# Mutational analysis of a nanobody designed against an Ancylostoma zinc finger protein

The target, a CHCC-type zinc finger domain-containing protein from Ancylostoma, is modelled with this sequence: MHLIAQRPPKDCGNERVVFCDGGHPALGHPRVFINLDKPGVHACGYCGNRFYNSHVTKGDDMKIEHLNC

The starting nanobody (VHH) is: QVQLQESGGGLVQAGGSLRLSCAASGHTSSISLEGWFRQAPGKEREFVGAIAVNYDGTSYADSVKDRFTISRDNAKNTVYLEMNNLKPEDTAVYYCAASSRRGYAYLSEKGYDYWGQGTQVTVSS

Co-folded model of the target and the binder:
Amino acid sequence: MHLIAQRPPKDCGNERVVFCDGGHPALGHPRVFINLDKPGVHACGYCGNRFYNSHVTKGDDMKIEHLNC
Amino acid sequence: QVQLQESGGGLVQAGGSLRLSCAASGHTSSISLEGWFRQAPGKEREFVGAIAVNYDGTSYADSVKDRFTISRDNAKNTVYLEMNNLKPEDTAVYYCAASSRRGYAYLSEKGYDYWGQGTQVTVSS
């Protein structure tokens, strides 16, 4: 659980969608697709990894948070 | 290592349908994501769609959404691309790709570790 600290969000370049499985096959994290088209930082609701498309998310847009559940 | 083999390509009339198959062999238990790409003459290879292995999730390029469907037979380690309402602009060599990446993967071609040799699809008007 990373409630106290968050890993820095991943700059996905111009990627519109990222595929996330959390890296822990034994933990049962569903394999999900996360759309990055909206400005802001997009968190995976299962593992807390965060992603953004740096071609649409600039400056203060980094303060906008989306949760993918 | 993983080997991918596409099949099912051919010549089809505009408005028609075709189903491609991609059979995976080798160390397939490491594969988490499978995708389809295509390359038309004189163009860069482009993403068509992807499916999460053992899950329901799919993602499609806007140009094929609602016309193409990706499915998977987990017992056969085979992914399918069902193409409906085909158009001449769908003419391309179609490639199957697979990713064994952990954590996350990009859907662009840099996110995939294994590639098939391609199968030609030609849509005549």

Numbering is sequential along each chain, without an antibody scheme. The site spans target strand residues Val17 to Cys20, Val32, Phe33 and Phe51, and loops that include the charged Glu15, Arg16, Asp21 and Arg31. The binder's CDR1 and CDR2 lie against target Phe19, Arg31 and Phe33, while CDR3 extends from Glu15 to Pro25.

Both the structures and the effect of each sequence change are inferred by prediction, not measured. Each variant is built on, and compared with, the best design so far, called the incumbent.

## S32T/Y106R/Y112M

S32T in CDR1, with Y106R and Y112M in CDR3, scores below the starting design. Binder Thr32 packs on target Phe19 and Arg31 as serine did, and position 112 still has no steady contact. Arg106 retains tyrosine's packing on target Cys12 and Glu15 and adds a hydrogen bond to the Asp11 backbone, but binder Tyr104 loses target Val18. No single mutation can be blamed.

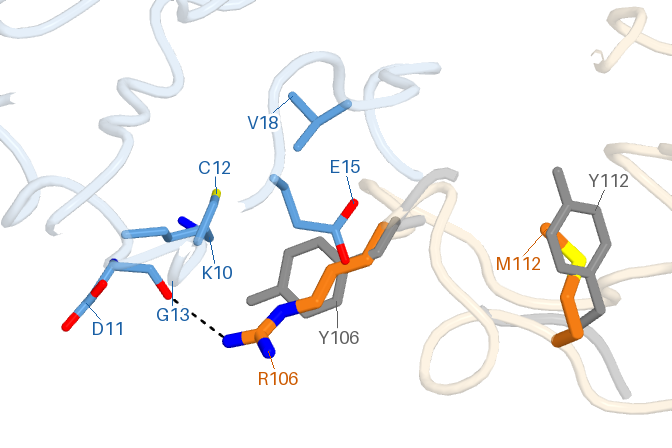
Y106R and Y112M near target Asp11, Cys12 and Glu15, with old side chains gray, new ones orange and target residues blue. Dashes in these pictures mark polar contacts in a single prediction; the text goes by what most predictions agree on, which may be fewer bonds.

## L33F

The CDR1 mutation L33F is computed to be strongly unfavorable. The incumbent's leucine packs on target Phe19 and Phe33, plausible partners for another ring, yet the variant cannot be placed reliably. The contacts offer no explanation.

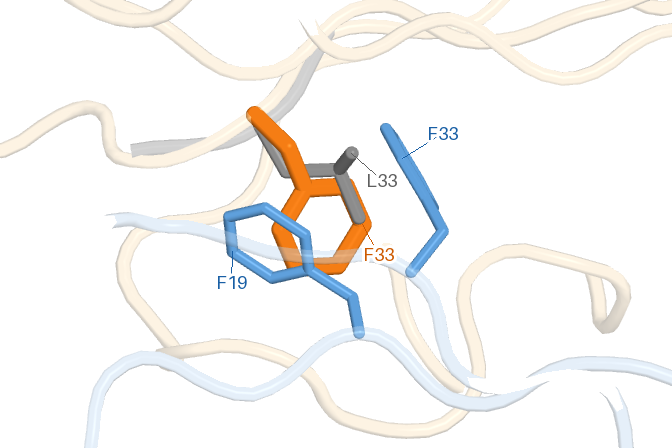
L33F overlaid on the incumbent's pose, beside target Phe19 and Phe33.

## S32F

S32F, also in CDR1, ranks far worse. The small serine fits against target Phe19 and Arg31, whereas phenylalanine yields no dependable binding geometry. The ring may be too large for this space.

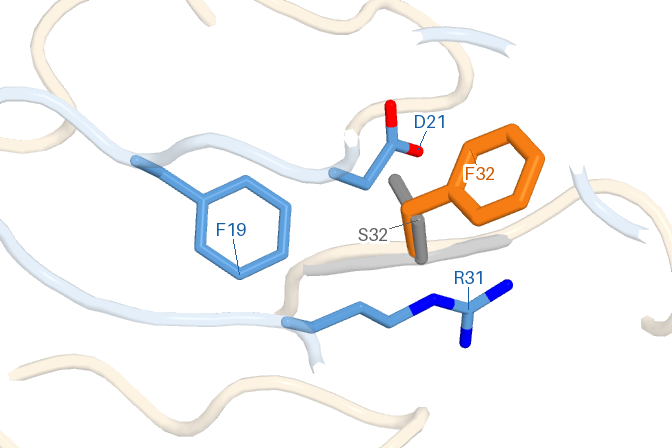
S32F overlaid on the incumbent's pose, near target Phe19, Asp21 and Arg31.

## K110R

In CDR3, K110R is favored by the calculation and becomes the incumbent. Lysine only grazes target Glu15, but arginine forms a salt bridge with it and a hydrogen bond to the target's Cys12 backbone. The charge is unchanged, so the gain probably reflects the reach and multiple hydrogen-bond donors of the guanidinium group.

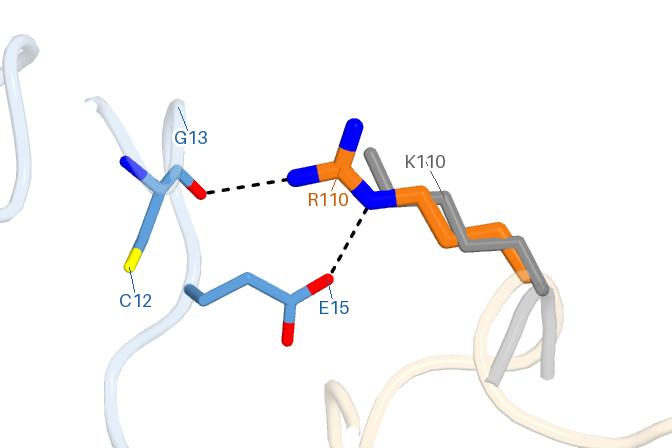
K110R beside target Cys12, Gly13 and Glu15.

## S32T/L33F/G57T

Combining S32T/L33F in CDR1 with G57T in CDR2 scores far below the incumbent. These positions face target Phe19, Arg31 and Phe33, the last only lightly touched by binder Gly57. No reliable pose emerges, as with L33F alone, so little is learned about the threonines.

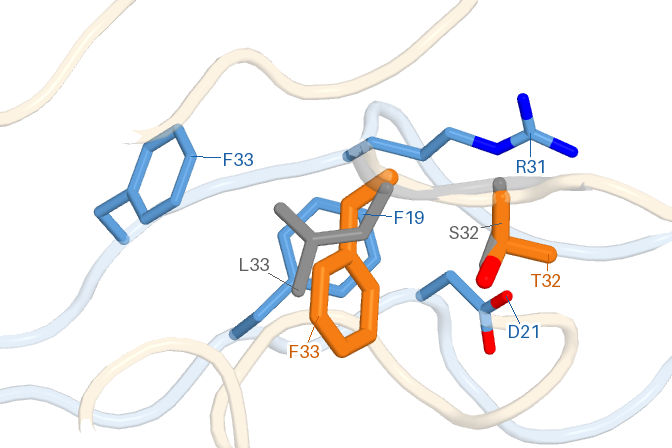
S32T and L33F overlaid on the incumbent's pose, near target Phe19, Arg31 and Phe33.

## L33E/R102F/L107M

L33E in CDR1, joined by R102F/L107M in CDR3, is strongly disfavored. The two leucines had covered target Phe19 and Phe33, and Arg102 had rested on target Pro25. The variant's placement is uncertain. A carboxylate against aromatic rings is a plausible liability, although it is not tested alone.

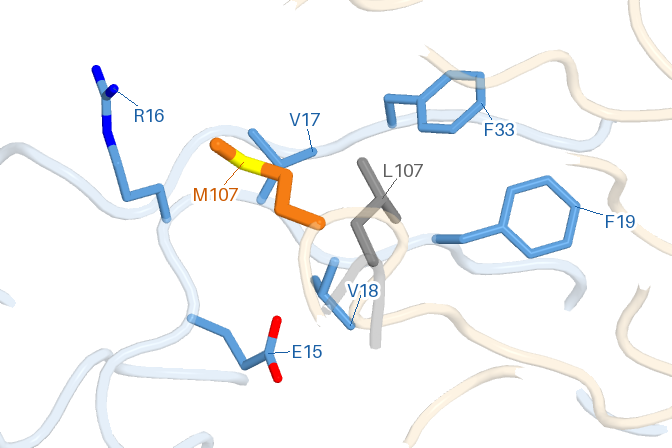
L107M overlaid on the incumbent's pose, near target Val17, Val18, Phe19 and Phe33.

## R110S

The CDR3 mutation R110S ranks far worse. Serine scarcely reaches target Glu15, and both the salt bridge and the bond to the target's Cys12 backbone disappear. Binder Leu107 also loses its backbone hydrogen bond to Glu15. The order of arginine, lysine and serine suggests that a long, positive side chain matters here.

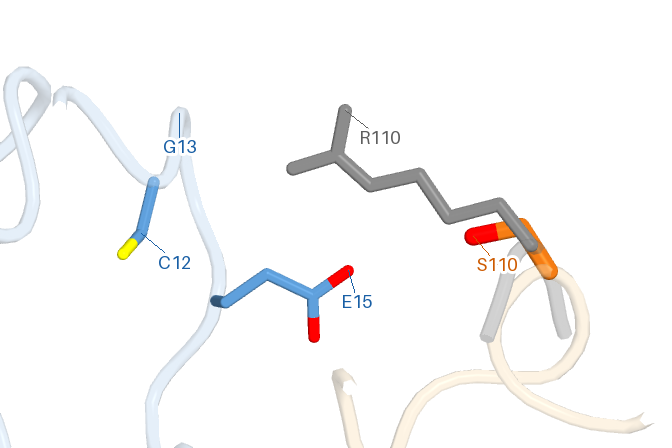
R110S beside target Cys12, Gly13 and Glu15.

## S32T/G57T/Y112F

S32T, G57T and Y112F, one in each CDR, together score above the incumbent and replace it. Where glycine offered almost nothing, Thr57 hydrogen-bonds to the target's Arg31 backbone and packs on its Phe33, a role suited to a side chain bearing both hydroxyl and methyl groups. Thr32 keeps serine's contacts, and Phe112 has no steady partner.

Elsewhere, binder Arg102 gains a salt bridge with target Asp21 but approaches the like-charged Arg31, and binder Ala52 loses target Phe19. Thr57 shows the clearest new interactions, but the gain belongs to the set.

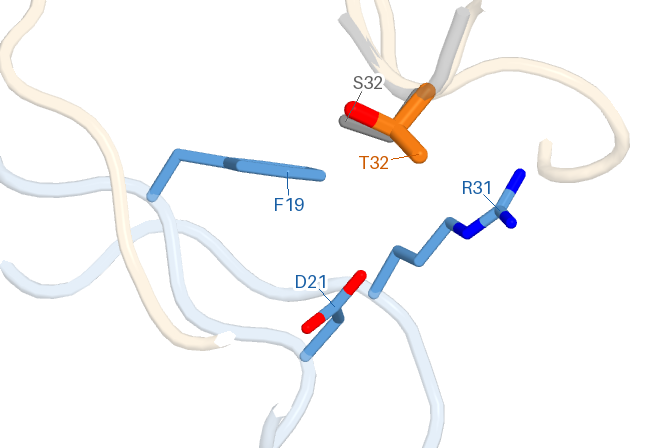
S32T near target Phe19, Asp21 and Arg31.

## S108D

S108D in CDR3 is computed to be highly unfavorable. Serine hydrogen-bonds to target Glu15 through both backbone and side chain, whereas aspartate loses these bonds and sets one negative charge beside another, a likely source of repulsion. The binder's Arg110 also loses its bond to target Cys12, and Arg102 its bridge to target Asp21.

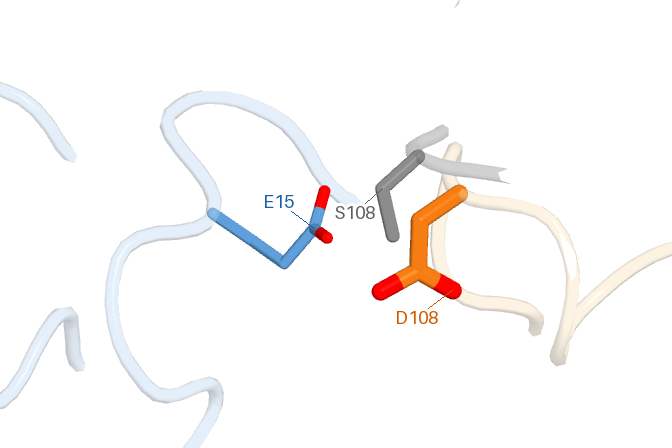
S108D beside target Glu15.

## L33F

On the present incumbent, L33F in CDR1 ranks better and is carried forward. The new ring packs on target Phe19 and Phe33, as leucine did. Binder Thr57 gains target Val32, Leu107 exchanges its backbone bond to target Glu15 for one to Val17, and Arg102 leaves target Asp21 and Arg31 for the Gly23 backbone.

The effect of L33F therefore depends on its background. This design differs from the earlier S32T/L33F/G57T variant only by Y112F, so position 112 appears to matter without steadily touching the target. The contacts do not reveal how.

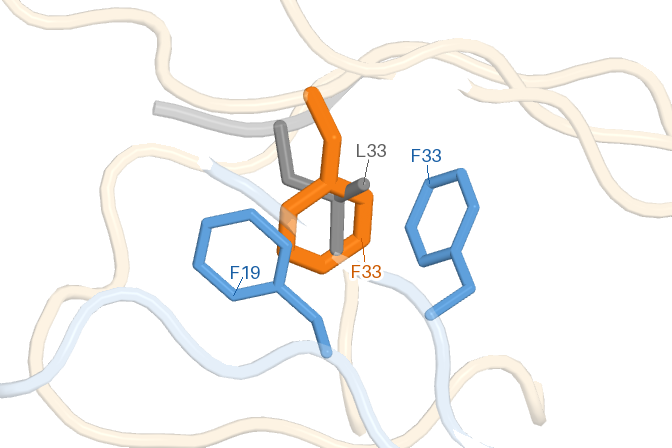
L33F beside target Phe19 and Phe33.

## I31D/R102N/G103M

I31D in CDR1 with R102N/G103M in CDR3 scores far lower. In the incumbent, Ile31 brushes target Arg31, Arg102 bonds to the Gly23 backbone, and Gly103 makes backbone hydrogen bonds with target Asp21 and Gly22. The variant has no trustworthy pose. That close approach may require glycine, although the other mutations could contribute.

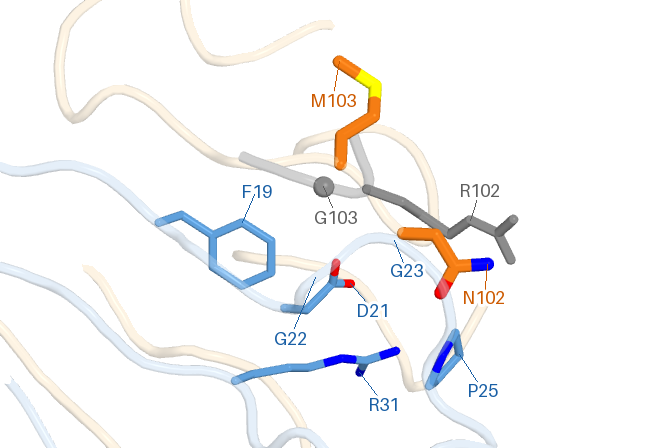
G103M and R102N overlaid on the incumbent's pose, near target Asp21, Gly22 and Gly23.

## N54W/S59Y/Y104Q

N54W/S59Y in CDR2 with Y104Q in CDR3 is heavily disfavored. Large rings replace Asn54, which skims target Arg31, and Ser59, which packs on target Phe33. Glutamine removes the ring that lay on target Lys10, Val18 and Phe51. Crowding or lost packing could be responsible, but the predicted complex is too uncertain to say.

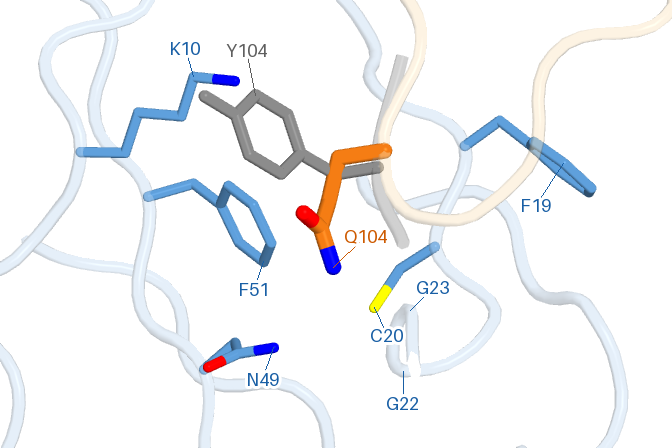
Y104Q near target Lys10, Phe19 and Phe51.

## T57E/R102S/L107F

T57E in CDR2 and R102S/L107F in CDR3 together rank far worse. Glu57 bonds to the target backbone at Phe33 instead of Arg31, and Ser102 loses the bond to target Gly23. Phe107 adds packing on target Phe19 but loses the backbone bond to Val17. The binder's Phe33 also parts from the target's Phe33, and Gly103 from target Gly22, so the added packing seems poor compensation.

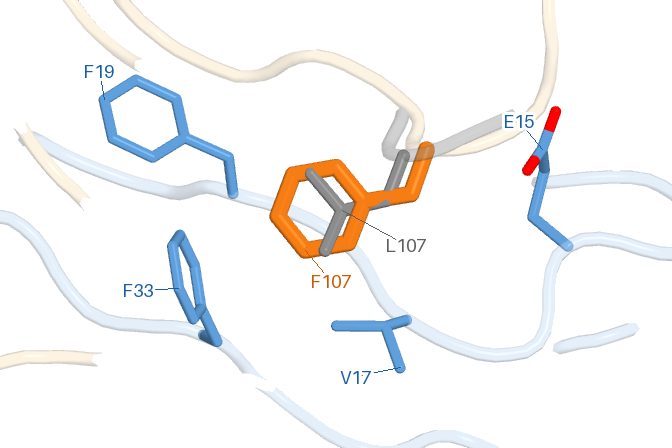
L107F near target Val17, Phe19 and Phe33.

## V53I/R101L/S108N

With V53I in CDR2 and R101L/S108N in CDR3, the design scores far below the incumbent. Ile53 preserves the backbone bond to target Arg31, Asn108 still bonds to Glu15, and position 101 remains peripheral. The losses lie elsewhere: binder Thr57 leaves target Phe33, Gly103 loses its bond to Gly22, and Arg102 returns from Gly23 to target Asp21 and Arg31. The harm may thus be indirect.

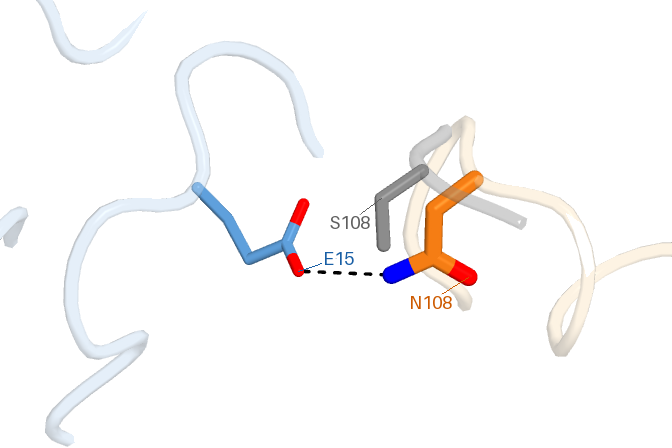
S108N beside target Glu15.

## A105L

The calculation strongly disfavors A105L in CDR3. Alanine packs on target Phe19 and pairs with it backbone to backbone, whereas the leucine variant cannot be positioned with confidence. Such close pairing probably leaves little room for a larger side chain.

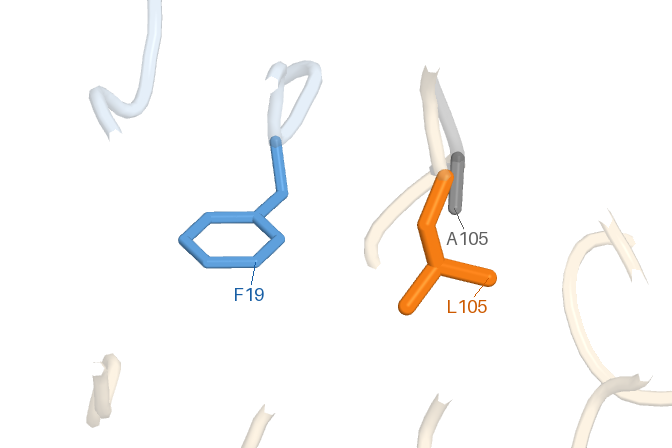
A105L beside target Phe19.

## R102Q

R102Q in CDR3 ranks about level with the incumbent, which is retained. Glutamine gives up the hydrogen bond to the target's Gly23 backbone and only brushes Asp21, Gly23 and Pro25. Neither that bond nor the positive charge appears essential.

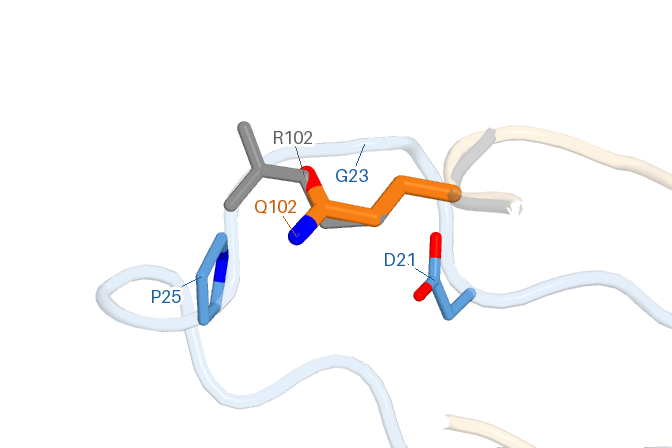
R102Q near target Asp21, Gly23 and Pro25.

## V53S/T57E/L107N

V53S/T57E in CDR2 with L107N in CDR3 is computed to be very unfavorable. The original residues bond to target Arg31 and Val17 and cover Val17, Val32 and Phe33. All three replacements are more polar and may suit this hydrophobic surface poorly, but no reliable geometry is available to confirm it.

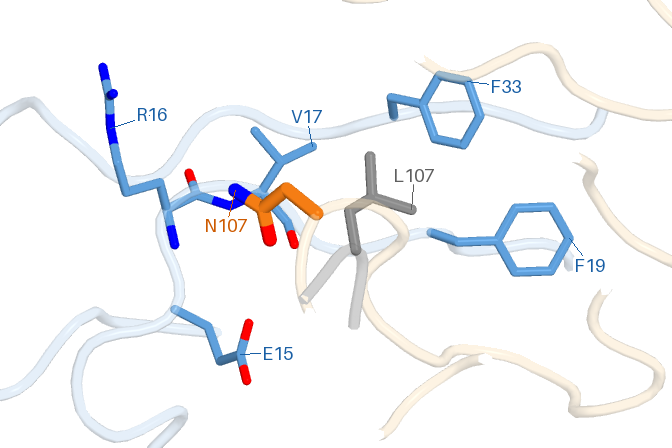
L107N overlaid on the incumbent's pose, near target Val17, Phe19 and Phe33.

## R102W/Y104I/Y106L

The CDR3 combination R102W/Y104I/Y106L ranks far worse. It puts a bulky ring at position 102 and removes two tyrosines, which had covered target Lys10, Cys12, Glu15, Val18 and Phe51. The variant has no dependable pose. Smaller aliphatic side chains may cover this surface less well, though the causes cannot be separated.

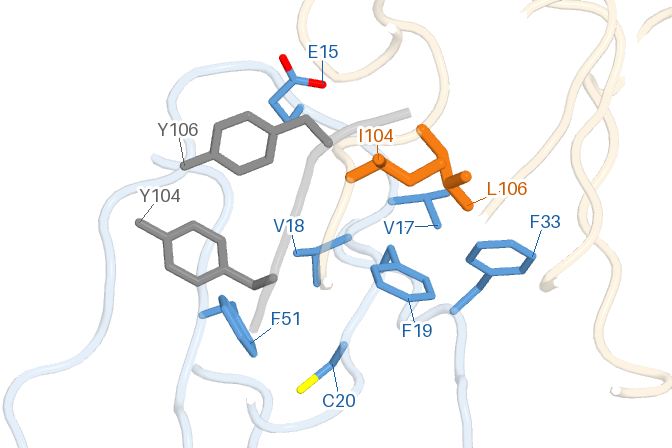
Y106L and Y104I overlaid on the incumbent's pose, near target Glu15, Val18 and Phe51.

## The resulting design

The best design carries S32T/L33F/G57T/K110R/Y112F, ranks far above the start and has a confidently predicted interface.

Its sequence is: QVQLQESGGGLVQAGGSLRLSCAASGHTSSITFEGWFRQAPGKEREFVGAIAVNYDTTSYADSVKDRFTISRDNAKNTVYLEMNNLKPEDTAVYYCAASSRRGYAYLSERGFDYWGQGTQVTVSS

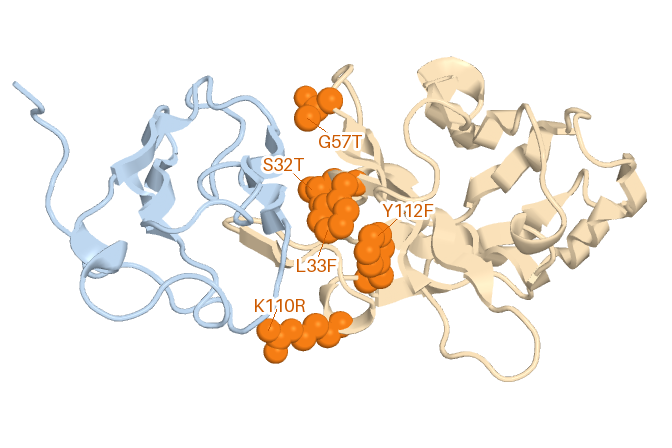
The final complex, with the target pale blue, the binder pale orange and side chains that differ from the start as orange spheres.

## What the target asks of a binder

The predictions favor a CDR3 that lies closely along the target backbone, with binder Gly103, Ala105 and Leu107 bonding to target Asp21 and Gly22, Phe19, and Val17, respectively. The best design keeps 103 and 105 small, 107 aliphatic, and 104 and 106 aromatic, although among these only position 105 is tested alone. Target Glu15 is best met by arginine at binder position 110 and a neutral hydrogen-bond donor, serine, at 108. Position 102 accepts glutamine as well as arginine.

Around target Phe19, Arg31 and Phe33, the calculation favors a small residue at binder position 32, threonine at 57 and phenylalanine at 33, the last only in the background containing Phe112. Binder Val53 and Tyr55 also engage target Arg31, and framework Asp62 pairs with target Arg16.

The clearest things to avoid in the binder are bulky side chains at 32 or 105, a negative charge at 108 and a short side chain at 110. Evidence from combined mutations also argues, less firmly, against polar replacements over the hydrophobic strands and against removing the CDR3 tyrosines.